The target is a DUF6314 domain-containing protein from Rhodobacterales, and the binder is a nanobody modelled against a set of its strands and their neighbouring loops.

Target sequence: MGWLSAFIGSYDVARVIDDRRAAAQSRFEGRAVLSLSSSGAVYRETGALILNGQRFEAERSYLWHEDGGRIWVRFADGREFHDFDPKIGGLASAHLCGADMYRGGYELSDWPRWSVTWDVSGPRKDYRSITTYMPAE

Starting nanobody: QVQLQESGGGLVQAGGSLRLSCTTSGFEDDIIIMSWFRQAPGEEREFVGRILAKNGDPRYADSVKGRFTISRDNAKNTFYLQMNSLKTEDTAVYYCAATGAYDFFAYWGQGTQVTVSS

Predicted starting complex, target first:
């Protein structure tokens, strides 16, 4: 029995993205489903990206698996993203994607509500995002 | 480096046509949404239209429906805004934006001026 099973389910998702370079804020409102798969779990997020007041349908996926007492997250194309401690949360492993540095943190102390923060910096990116997950039926 | 460059702006008479281009380069992830916005002096930035990269599905603001068309040329990494039946209220700086798949981050171009004279 692993800690990954605690995350399986459906969530209402709210995200705020503070784009410091463009002096703009965007939001995402939607759902995420984390479903068991043969190799771990598939995270699927669907909803609306809200940019300058305009709504855009958007979806994305990640691949999750548990190994060595940590949860490992990969992009849908299989490239590595990060890992985190599923028991206590905290800092995710830092990730360099091209020239963009991703620094994340998992806040699990208000379980079953949880949140993830990303600080991202690079040549064209300078933003902070906060995503809140609330279990849904 | 990620770059978006608008071009094709200029001065045109009302009723005329103009084609704007947005050339993209340096993206590490897939672009999933291409958008056009515009901003007139003293106004907030206004949505014009967008196209989904997946299937080419377009959507336009009511103010431009039937007059403006978004298209793309993947071989040139270029997205277009064809503007027909231009009105003086279409006068604005036009910005392209590209949204990436990994984090839904939107990259913005520098803008190109369109001026429609009566």
């Amino acid at each position: 029995m692993g800690w990954l099973s605690a995350f399986i389910g459906s969530y209402d998702v709210a995200r705020v993205i503070d784009d410091r370079r463009a002096a703009a804020q965007s939001r995402f409102e939607g759902r995420a489903v984390l479903s068991l798969s043969s190799s771990g779990a598939v995270y699927r997020e669907t909803g609306a990206l809200i940019l300058n007041g305009q709504r855009f349908e958007a979806e994305r996926s990640y691949l999750w698996h548990e190994d060595g007492g940590r949860i490992w997250v990969r992009f849908a194309d299989g490239r590595e993203f990060h890992d985190f401690d599923p028991k206590i949360g905290g800092l995710a492993s830092a990730h360099l994607c091209g020239a963009d540095m991703y620094r994340g943190g998992y806040e699990l102390s208000d379980w079953p509500r949880w949140s993830v923060t990303w600080d991202v910096s690079g040549p064209r990116k300078d933003y902070r995002s906060i995503t809140t997950y609330m279990p849904a039926e | 480096q990620v770059q978006l460059q608008e071009s094709g702006g200029g001065l045109v008479q009302a009723g005329g046509s103009l084609r704007l281009s947005c050339t993209t380069s340096g993206f590490e992830d897939d672009i999933i949404i291409m958008s056009w916005f515009r901003q007139a002096p003293g106004e907030e930035r206004e949505f014009v239209g967008r196209i989904l990269a997946k299937n080419g599905d377009p959507r336009y603001a009511d103010s431009v429906k039937g007059r403006f068309t978004i298209s793309r040329d993947n071989a040139k990494n270029t997205f277009y805004l064809q503007m027909n039946s231009l009105k003086t209220e279409d006068t604005a700086v036009y910005y392209c934006a590209a949204t990436g798949a990994y984090d839904f981050f939107a990259y913005w171009g520098q803008g190109t001026q369109v001026t429609v004279s009566s």

The site has a hydrophobic patch around target Leu49, Leu51 and Phe56, beside a basic and aromatic region that includes Arg15, Arg60, Lys125 and Tyr127. The nanobody covers much of the patch with framework residues such as Phe37 and Phe47, while CDR3 reaches into the basic region. Numbering is sequential along each chain and follows no antibody scheme. All structures and binding outcomes here are computational estimates, and none has been measured.

## Trial 1: position 99

With p.Thr99Leu, predicted binding is essentially unchanged. Binder Thr99 only grazes target Leu49, whereas leucine packs against it. Binder Phe104 loses its own contact with Leu49, however, so one contact may simply replace another. The starting design remains the current lead.

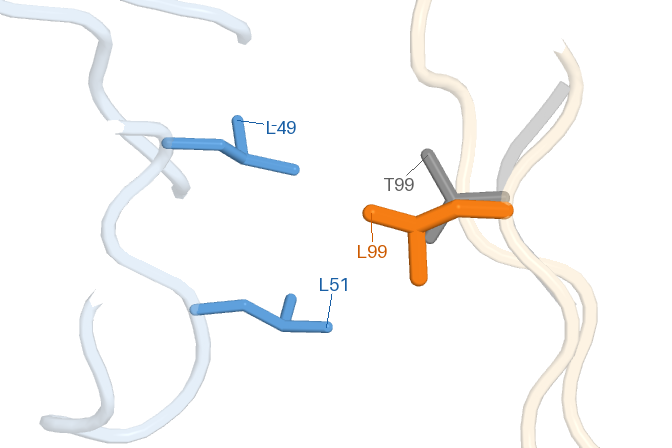
The p.Thr99Leu replacement, with the old side chain in gray, the new one in orange, and target Leu49 and Leu51 in blue. Here and below, any dashes link polar atoms that lie close in one sampled model; the description keeps to bonds found in a majority of the models.

## Trial 2: positions 103 and 105

The pair p.Asp103Met + p.Phe105Asp ranks far lower. In the current lead, binder Asp103 hydrogen-bonds to target Tyr102 and Tyr127 and pairs with Lys125, while binder Phe105 rests against target Asp19, Lys125 and Tyr127. The variant cannot be placed reliably, but losing those polar bonds and putting an acid near Asp19 are both plausible costs.

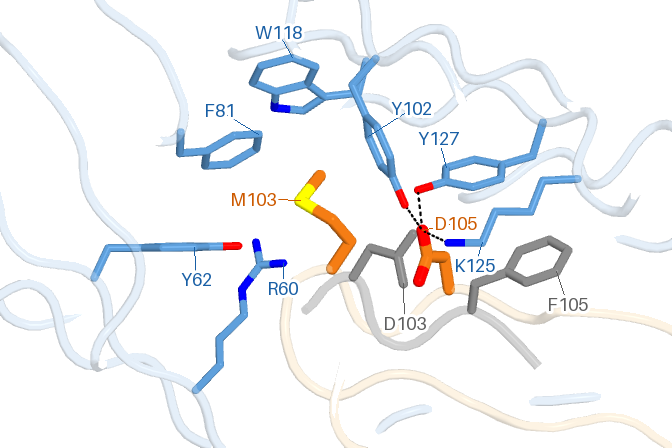
The pair p.Asp103Met + p.Phe105Asp among target residues including Arg60, Tyr102, Lys125 and Tyr127.

## Trial 3: positions 101 and 104

Introducing p.Ala101Pro + p.Phe104Pro is predicted to weaken binding greatly. Binder Ala101 only brushes target Arg60, but Phe104 nestles among target Phe28, Leu49, Ala58, Glu59 and Arg60. No dependable bound structure emerges. The lost ring, the constraints proline places on the CDR3 backbone, or both could be responsible.

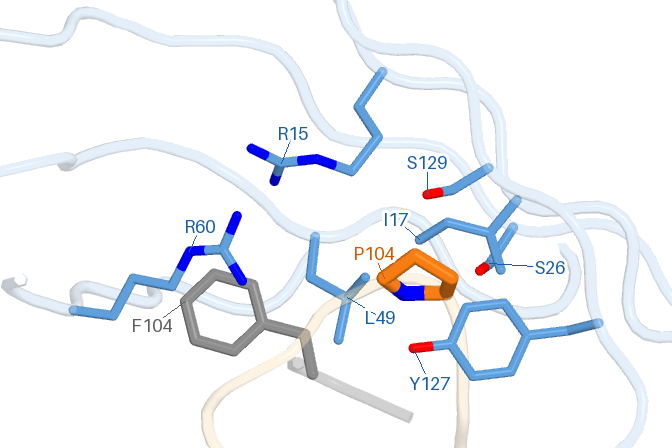
The p.Phe104Pro replacement, overlaid on the earlier design's pose, near target Ile17, Leu49 and Arg60.

## Trial 4: positions 103 and 104

Predicted binding is sharply reduced by p.Asp103Gly + p.Phe104Ser. Glycine has no side chain to offer target Lys125 and Tyr127, and serine is too small to fill the space by target Phe28 and Leu49. This is inference from the old contacts, since the variant's placement is uncertain.

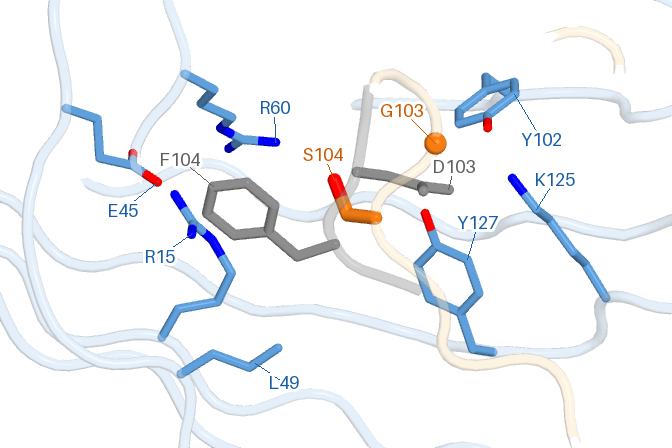
The pair p.Asp103Gly + p.Phe104Ser, overlaid on the earlier design's pose, with target Leu49, Arg60, Lys125 and Tyr127.

## Trial 5: positions 104 and 105

The variant p.Phe104Asn + p.Phe105Tyr ranks lower. It too lacks a trustworthy pose. Tyrosine preserves the ring at binder position 105, so the small polar amide at 104 is the likelier liability, although this pair cannot separate the two.

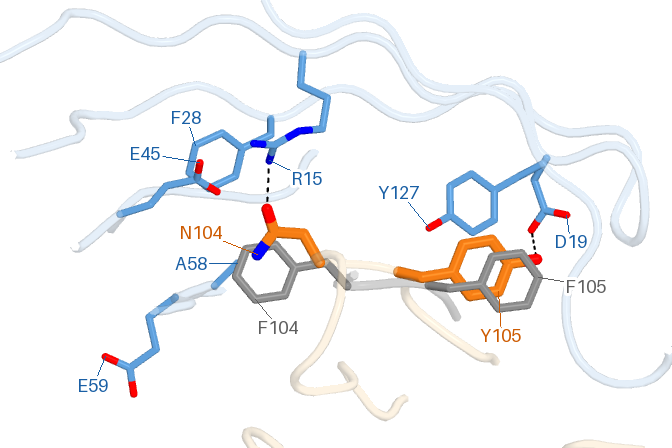
The pair p.Phe104Asn + p.Phe105Tyr beside target Asp19, Phe28, Ala58 and Tyr127.

## Trial 6: positions 101 and 105

Combining p.Ala101Ile + p.Phe105Leu greatly reduces predicted binding. Isoleucine adds branched bulk near target Arg60, and leucine removes the flat ring that lay against target Tyr127. Without a reliable model of the complex, the contacts cannot say which matters more.

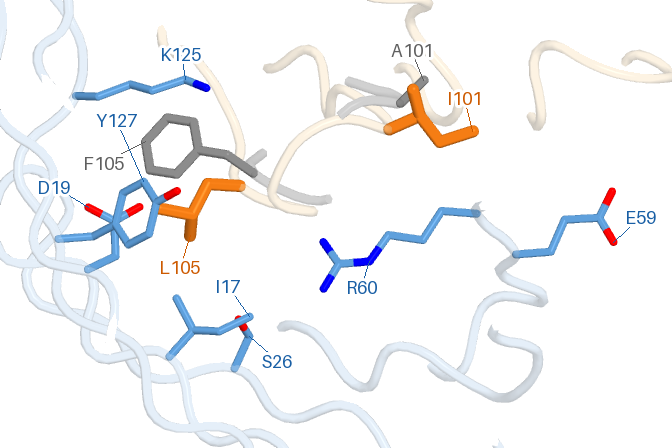
The pair p.Ala101Ile + p.Phe105Leu with target Asp19, Arg60, Lys125 and Tyr127.

## Trial 7: positions 102 and 105

With p.Tyr102Asp + p.Phe105Tyr, the modelled interface improves. Binder Tyr102 lay against target Phe75, Arg79 and Cys97 and hydrogen-bonded to Asp77 and Arg79. Aspartate keeps the Phe75 contact and the backbone bonds to target Arg60 and Tyr62, and forms a salt bridge with Arg79. Binder Tyr105 retains the old ring's packing and adds a hydrogen bond to target Asp19.

An acid seems well suited to this basic surface, but either replacement could supply the gain. Both pass into the current lead.

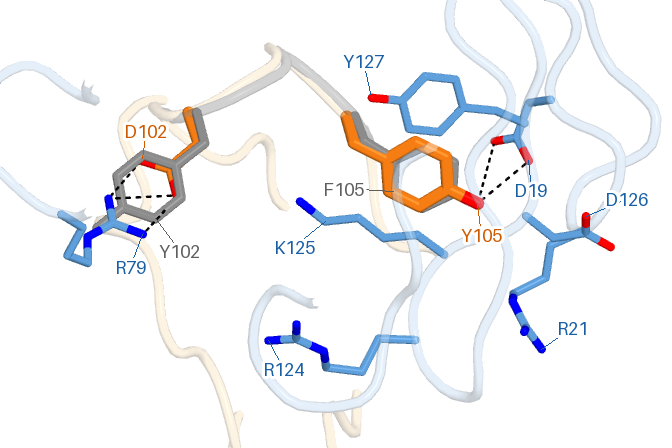
The pair p.Tyr102Asp + p.Phe105Tyr near target Asp19, Arg79, Lys125 and Tyr127.

## Trial 8: positions 99 and 105

The pair p.Thr99Ile + p.Tyr105Phe is predicted to strengthen binding. Binder Ile99 packs against target Leu49, which threonine hardly reached, and also against Phe56, a contact leucine did not make in trial 1. The restored Phe105 gives up the hydrogen bond to target Asp19 but keeps its packing. Fuller coverage of the hydrophobic patch is a reasonable explanation, though it is not tested alone. Both replacements are carried forward.

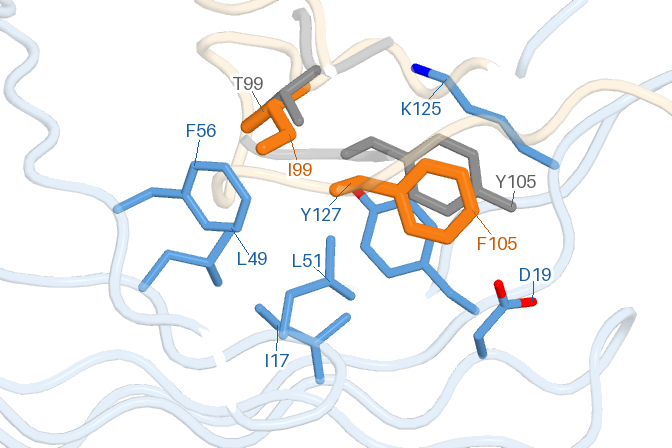
The pair p.Thr99Ile + p.Tyr105Phe with target Asp19, Leu49, Phe56 and Tyr127.

## Trial 9: position 99

On its own, p.Ile99Glu ranks far below the current lead. The variant has no convincing placement, but it puts a carboxylate where isoleucine met target Leu49 and Phe56. Burying a charge against those nonpolar side chains is probably costly.

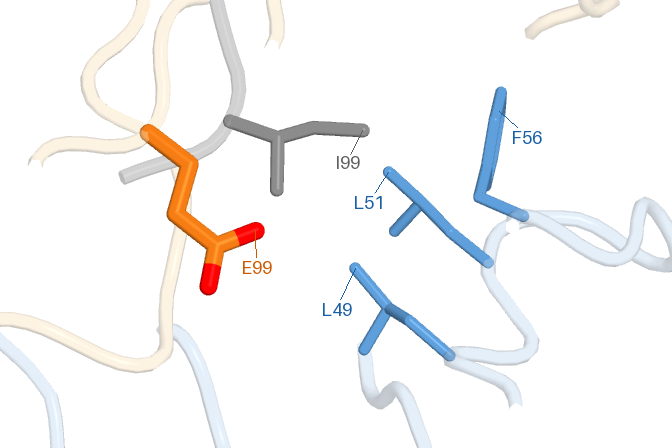
The p.Ile99Glu replacement beside target Leu49, Leu51 and Phe56.

## Trial 10: positions 103 and 105

The modelled interface deteriorates badly with p.Asp103Asn + p.Phe105Leu. In the current lead, binder Asp103 now forms salt bridges with target Arg15 and Arg60 and hydrogen bonds with Tyr127 and Ser129. Asparagine hydrogen-bonds to the same residues but has no charge, and Leu105 touches the same partners as phenylalanine but has no ring. With so many contacts surviving, the loss probably reflects charge, aromatic shape or both.

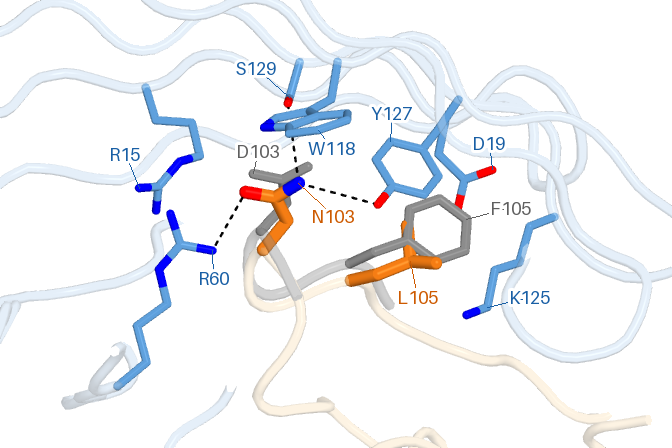
The pair p.Asp103Asn + p.Phe105Leu among target Arg15, Asp19, Arg60, Tyr127 and Ser129.

## Trial 11: positions 29 and 103

With p.Asp29Leu + p.Asp103Thr, predicted binding is much reduced. In CDR1, position 29 exchanges a salt bridge to target Lys125 for packing against Phe75 and Cys97. Binder Thr103 holds on to target Tyr127 but loses Arg15, Arg60 and Ser129. Each replacement withdraws an acid from a basic partner, so both may contribute.

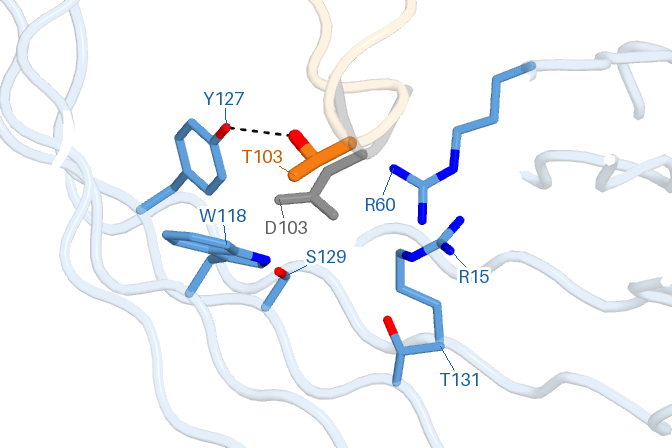
The p.Asp103Thr replacement with target Arg15, Arg60, Tyr127 and Ser129.

## Trial 12: position 103

The single replacement p.Asp103Leu is predicted to weaken binding severely. Leucine settles against target Trp118 and Tyr127 but makes none of the aspartate's salt bridges or hydrogen bonds. This isolates position 103 and suggests that hydrophobic contact cannot compensate for its polar network.

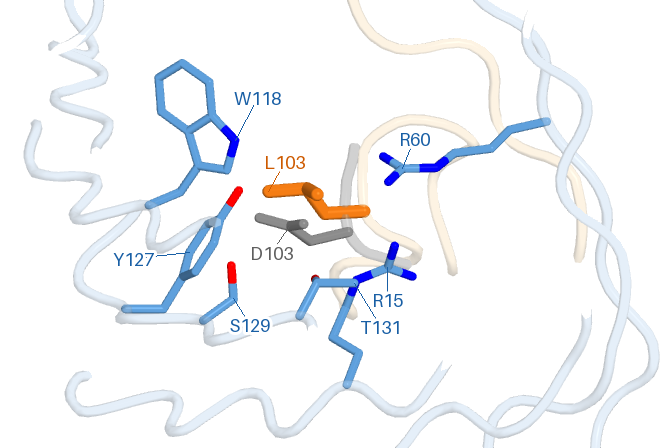
The p.Asp103Leu replacement near target Arg15, Arg60, Trp118 and Tyr127.

## Trial 13: position 101

The variant p.Ala101Phe ranks higher. Where alanine scarcely met target Arg60, phenylalanine lies against Arg60, Tyr62 and Phe75, and its backbone hydrogen-bonds to Arg60. Binder Gly26 also gains a backbone bond to target Arg124. The ring appears to occupy a partly aromatic surface that alanine left unused. As the only replacement, Phe101 can take the credit, and it joins the current lead.

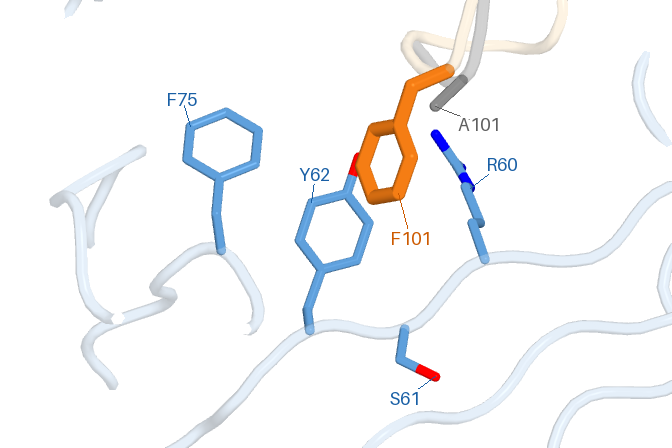
The p.Ala101Phe replacement with target Arg60, Ser61, Tyr62 and Phe75.

## Trial 14: positions 104 and 105

Applied to this lead, p.Phe104Asn + p.Phe105Tyr ranks far lower. Binder Asn104 hydrogen-bonds to the backbone of target Glu59 but forfeits all the phenylalanine's packing. Binder Tyr105 keeps its contacts and adds bonds to target Asp19 and the Asp126 backbone. Since Tyr105 was part of the gain in trial 7, the vacated space at 104 is the more probable cause.

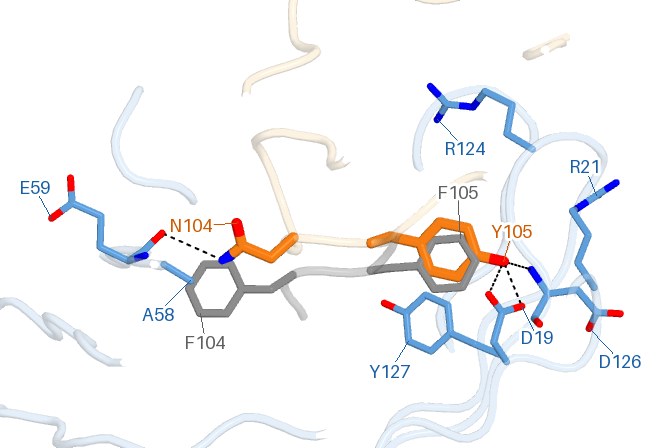
The pair p.Phe104Asn + p.Phe105Tyr beside target Asp19, Ala58, Glu59, Asp126 and Tyr127.

## Trial 15: position 105

With p.Phe105Val, the modelled interface deteriorates sharply. Valine touches target Ile17 and Tyr127 but no longer reaches Asp19 or Lys125, and binder Tyr107 loses its hydrogen bond to that lysine. A short, branched side chain apparently cannot span the surface a ring covers.

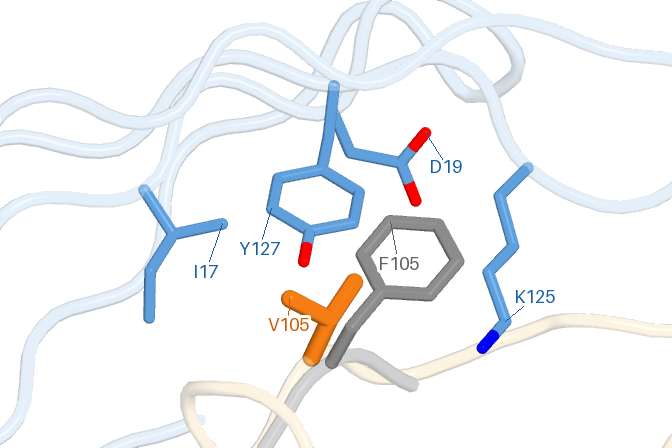
The p.Phe105Val replacement among target Ile17, Asp19, Lys125 and Tyr127.

## Trial 16: positions 102 and 106

Predicted binding is greatly reduced by p.Asp102Tyr + p.Ala106Val. In the current lead, binder Asp102 hydrogen-bonds to target Tyr102 and forms a salt bridge with Lys125. Tyrosine loses that bridge, despite packing broadly against target Phe75, Phe81, His95, Cys97 and Tyr102. Binder Val106 contacts target Leu51 as alanine did. The missing charge or crowding at 106 could explain the drop.

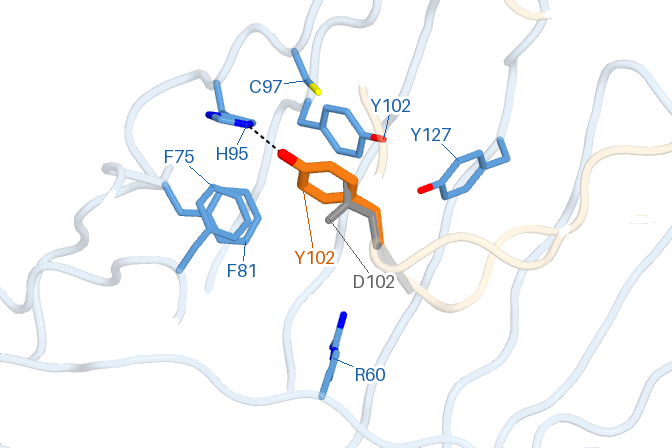
The p.Asp102Tyr replacement near target Phe75, Phe81, His95, Cys97 and Tyr102.

## Trial 17: positions 103 and 105

The combination p.Asp103Thr + p.Phe105Tyr ranks much lower. Threonine makes only glancing contacts, losing the aspartate's salt bridge to target Arg15 and its hydrogen bonds to Tyr127 and Ser129. Binder Tyr105 again bonds to target Asp19, which seems too little to offset the loss at 103.

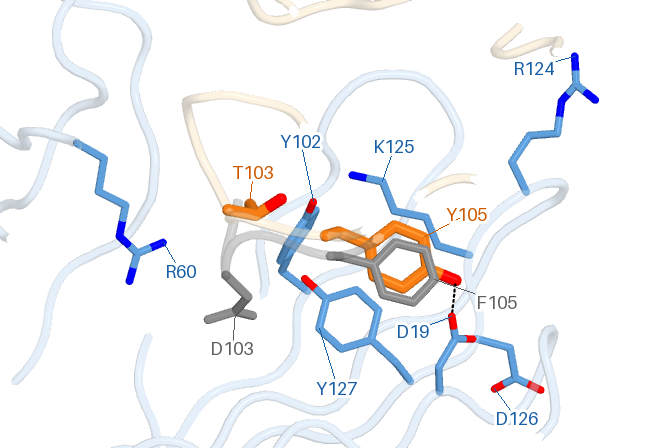
The pair p.Asp103Thr + p.Phe105Tyr with target Asp19, Arg60, Lys125 and Tyr127.

## Trial 18: positions 26 and 54

After p.Gly26Glu + p.Lys54Tyr, predicted binding is about the same. In CDR1, Glu26 makes a salt bridge to target Arg124 in place of glycine's backbone hydrogen bond, perhaps an even exchange. In CDR2, Lys54 only skimmed target Glu59, and tyrosine finds no lasting partner. Neither replacement is kept.

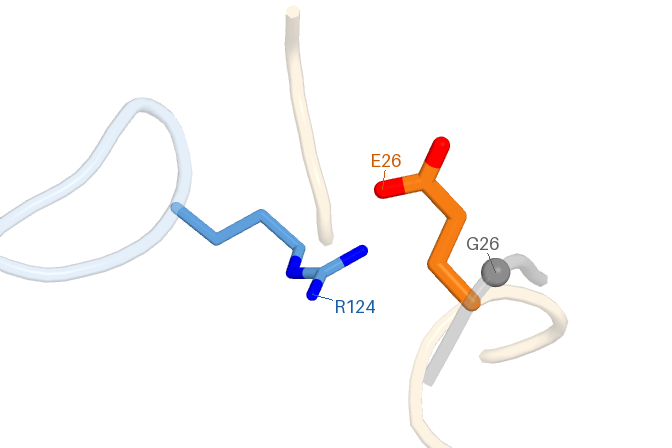
The p.Gly26Glu replacement beside target Arg124.

## What the predictions favor

The best design overall comes from trial 13 and carries p.Thr99Ile + p.Ala101Phe + p.Tyr102Asp. It ranks far higher than the start, and its interface is predicted with confidence.

Final nanobody: QVQLQESGGGLVQAGGSLRLSCTTSGFEDDIIIMSWFRQAPGEEREFVGRILAKNGDPRYADSVKGRFTISRDNAKNTFYLQMNSLKTEDTAVYYCAAIGFDDFFAYWGQGTQVTVSS

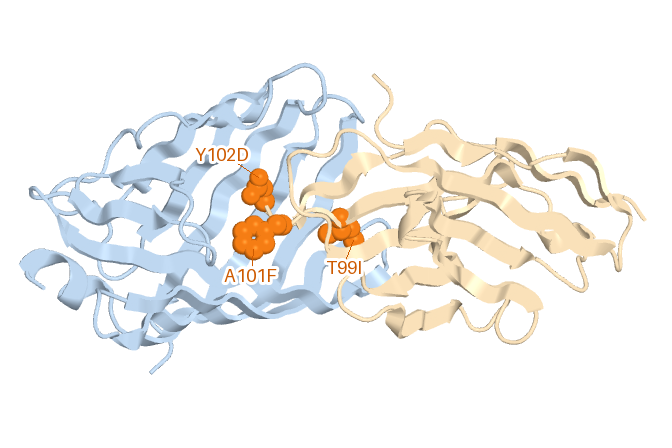
The whole final complex, with the target in pale blue, the binder in pale orange and the side chains that differ from the start as orange spheres.

CDR3 carries most of the modelled interface, supported by binder Ile33, Phe37, Phe47 and Arg50 around target Phe56. The predictions favor a hydrophobic side chain at binder position 99, with isoleucine reaching both target Leu49 and Phe56. They favor phenylalanine at 101 against target Tyr62 and Phe75, phenylalanine at 104 by target Phe28 and Leu49, and an aromatic ring at 105 across target Asp19, Lys125 and Tyr127.

Between these rings they favor acids. The case is strongest for binder Asp103, which faces target Arg15, Tyr127 and Ser129, and less certain for Asp102, which is only ever changed alongside another position. The predictions argue against an acid at 99, a small or polar residue in place of the rings at 104 and 105, and loss of the charge at 103, even when the substitute offers new hydrophobic contacts.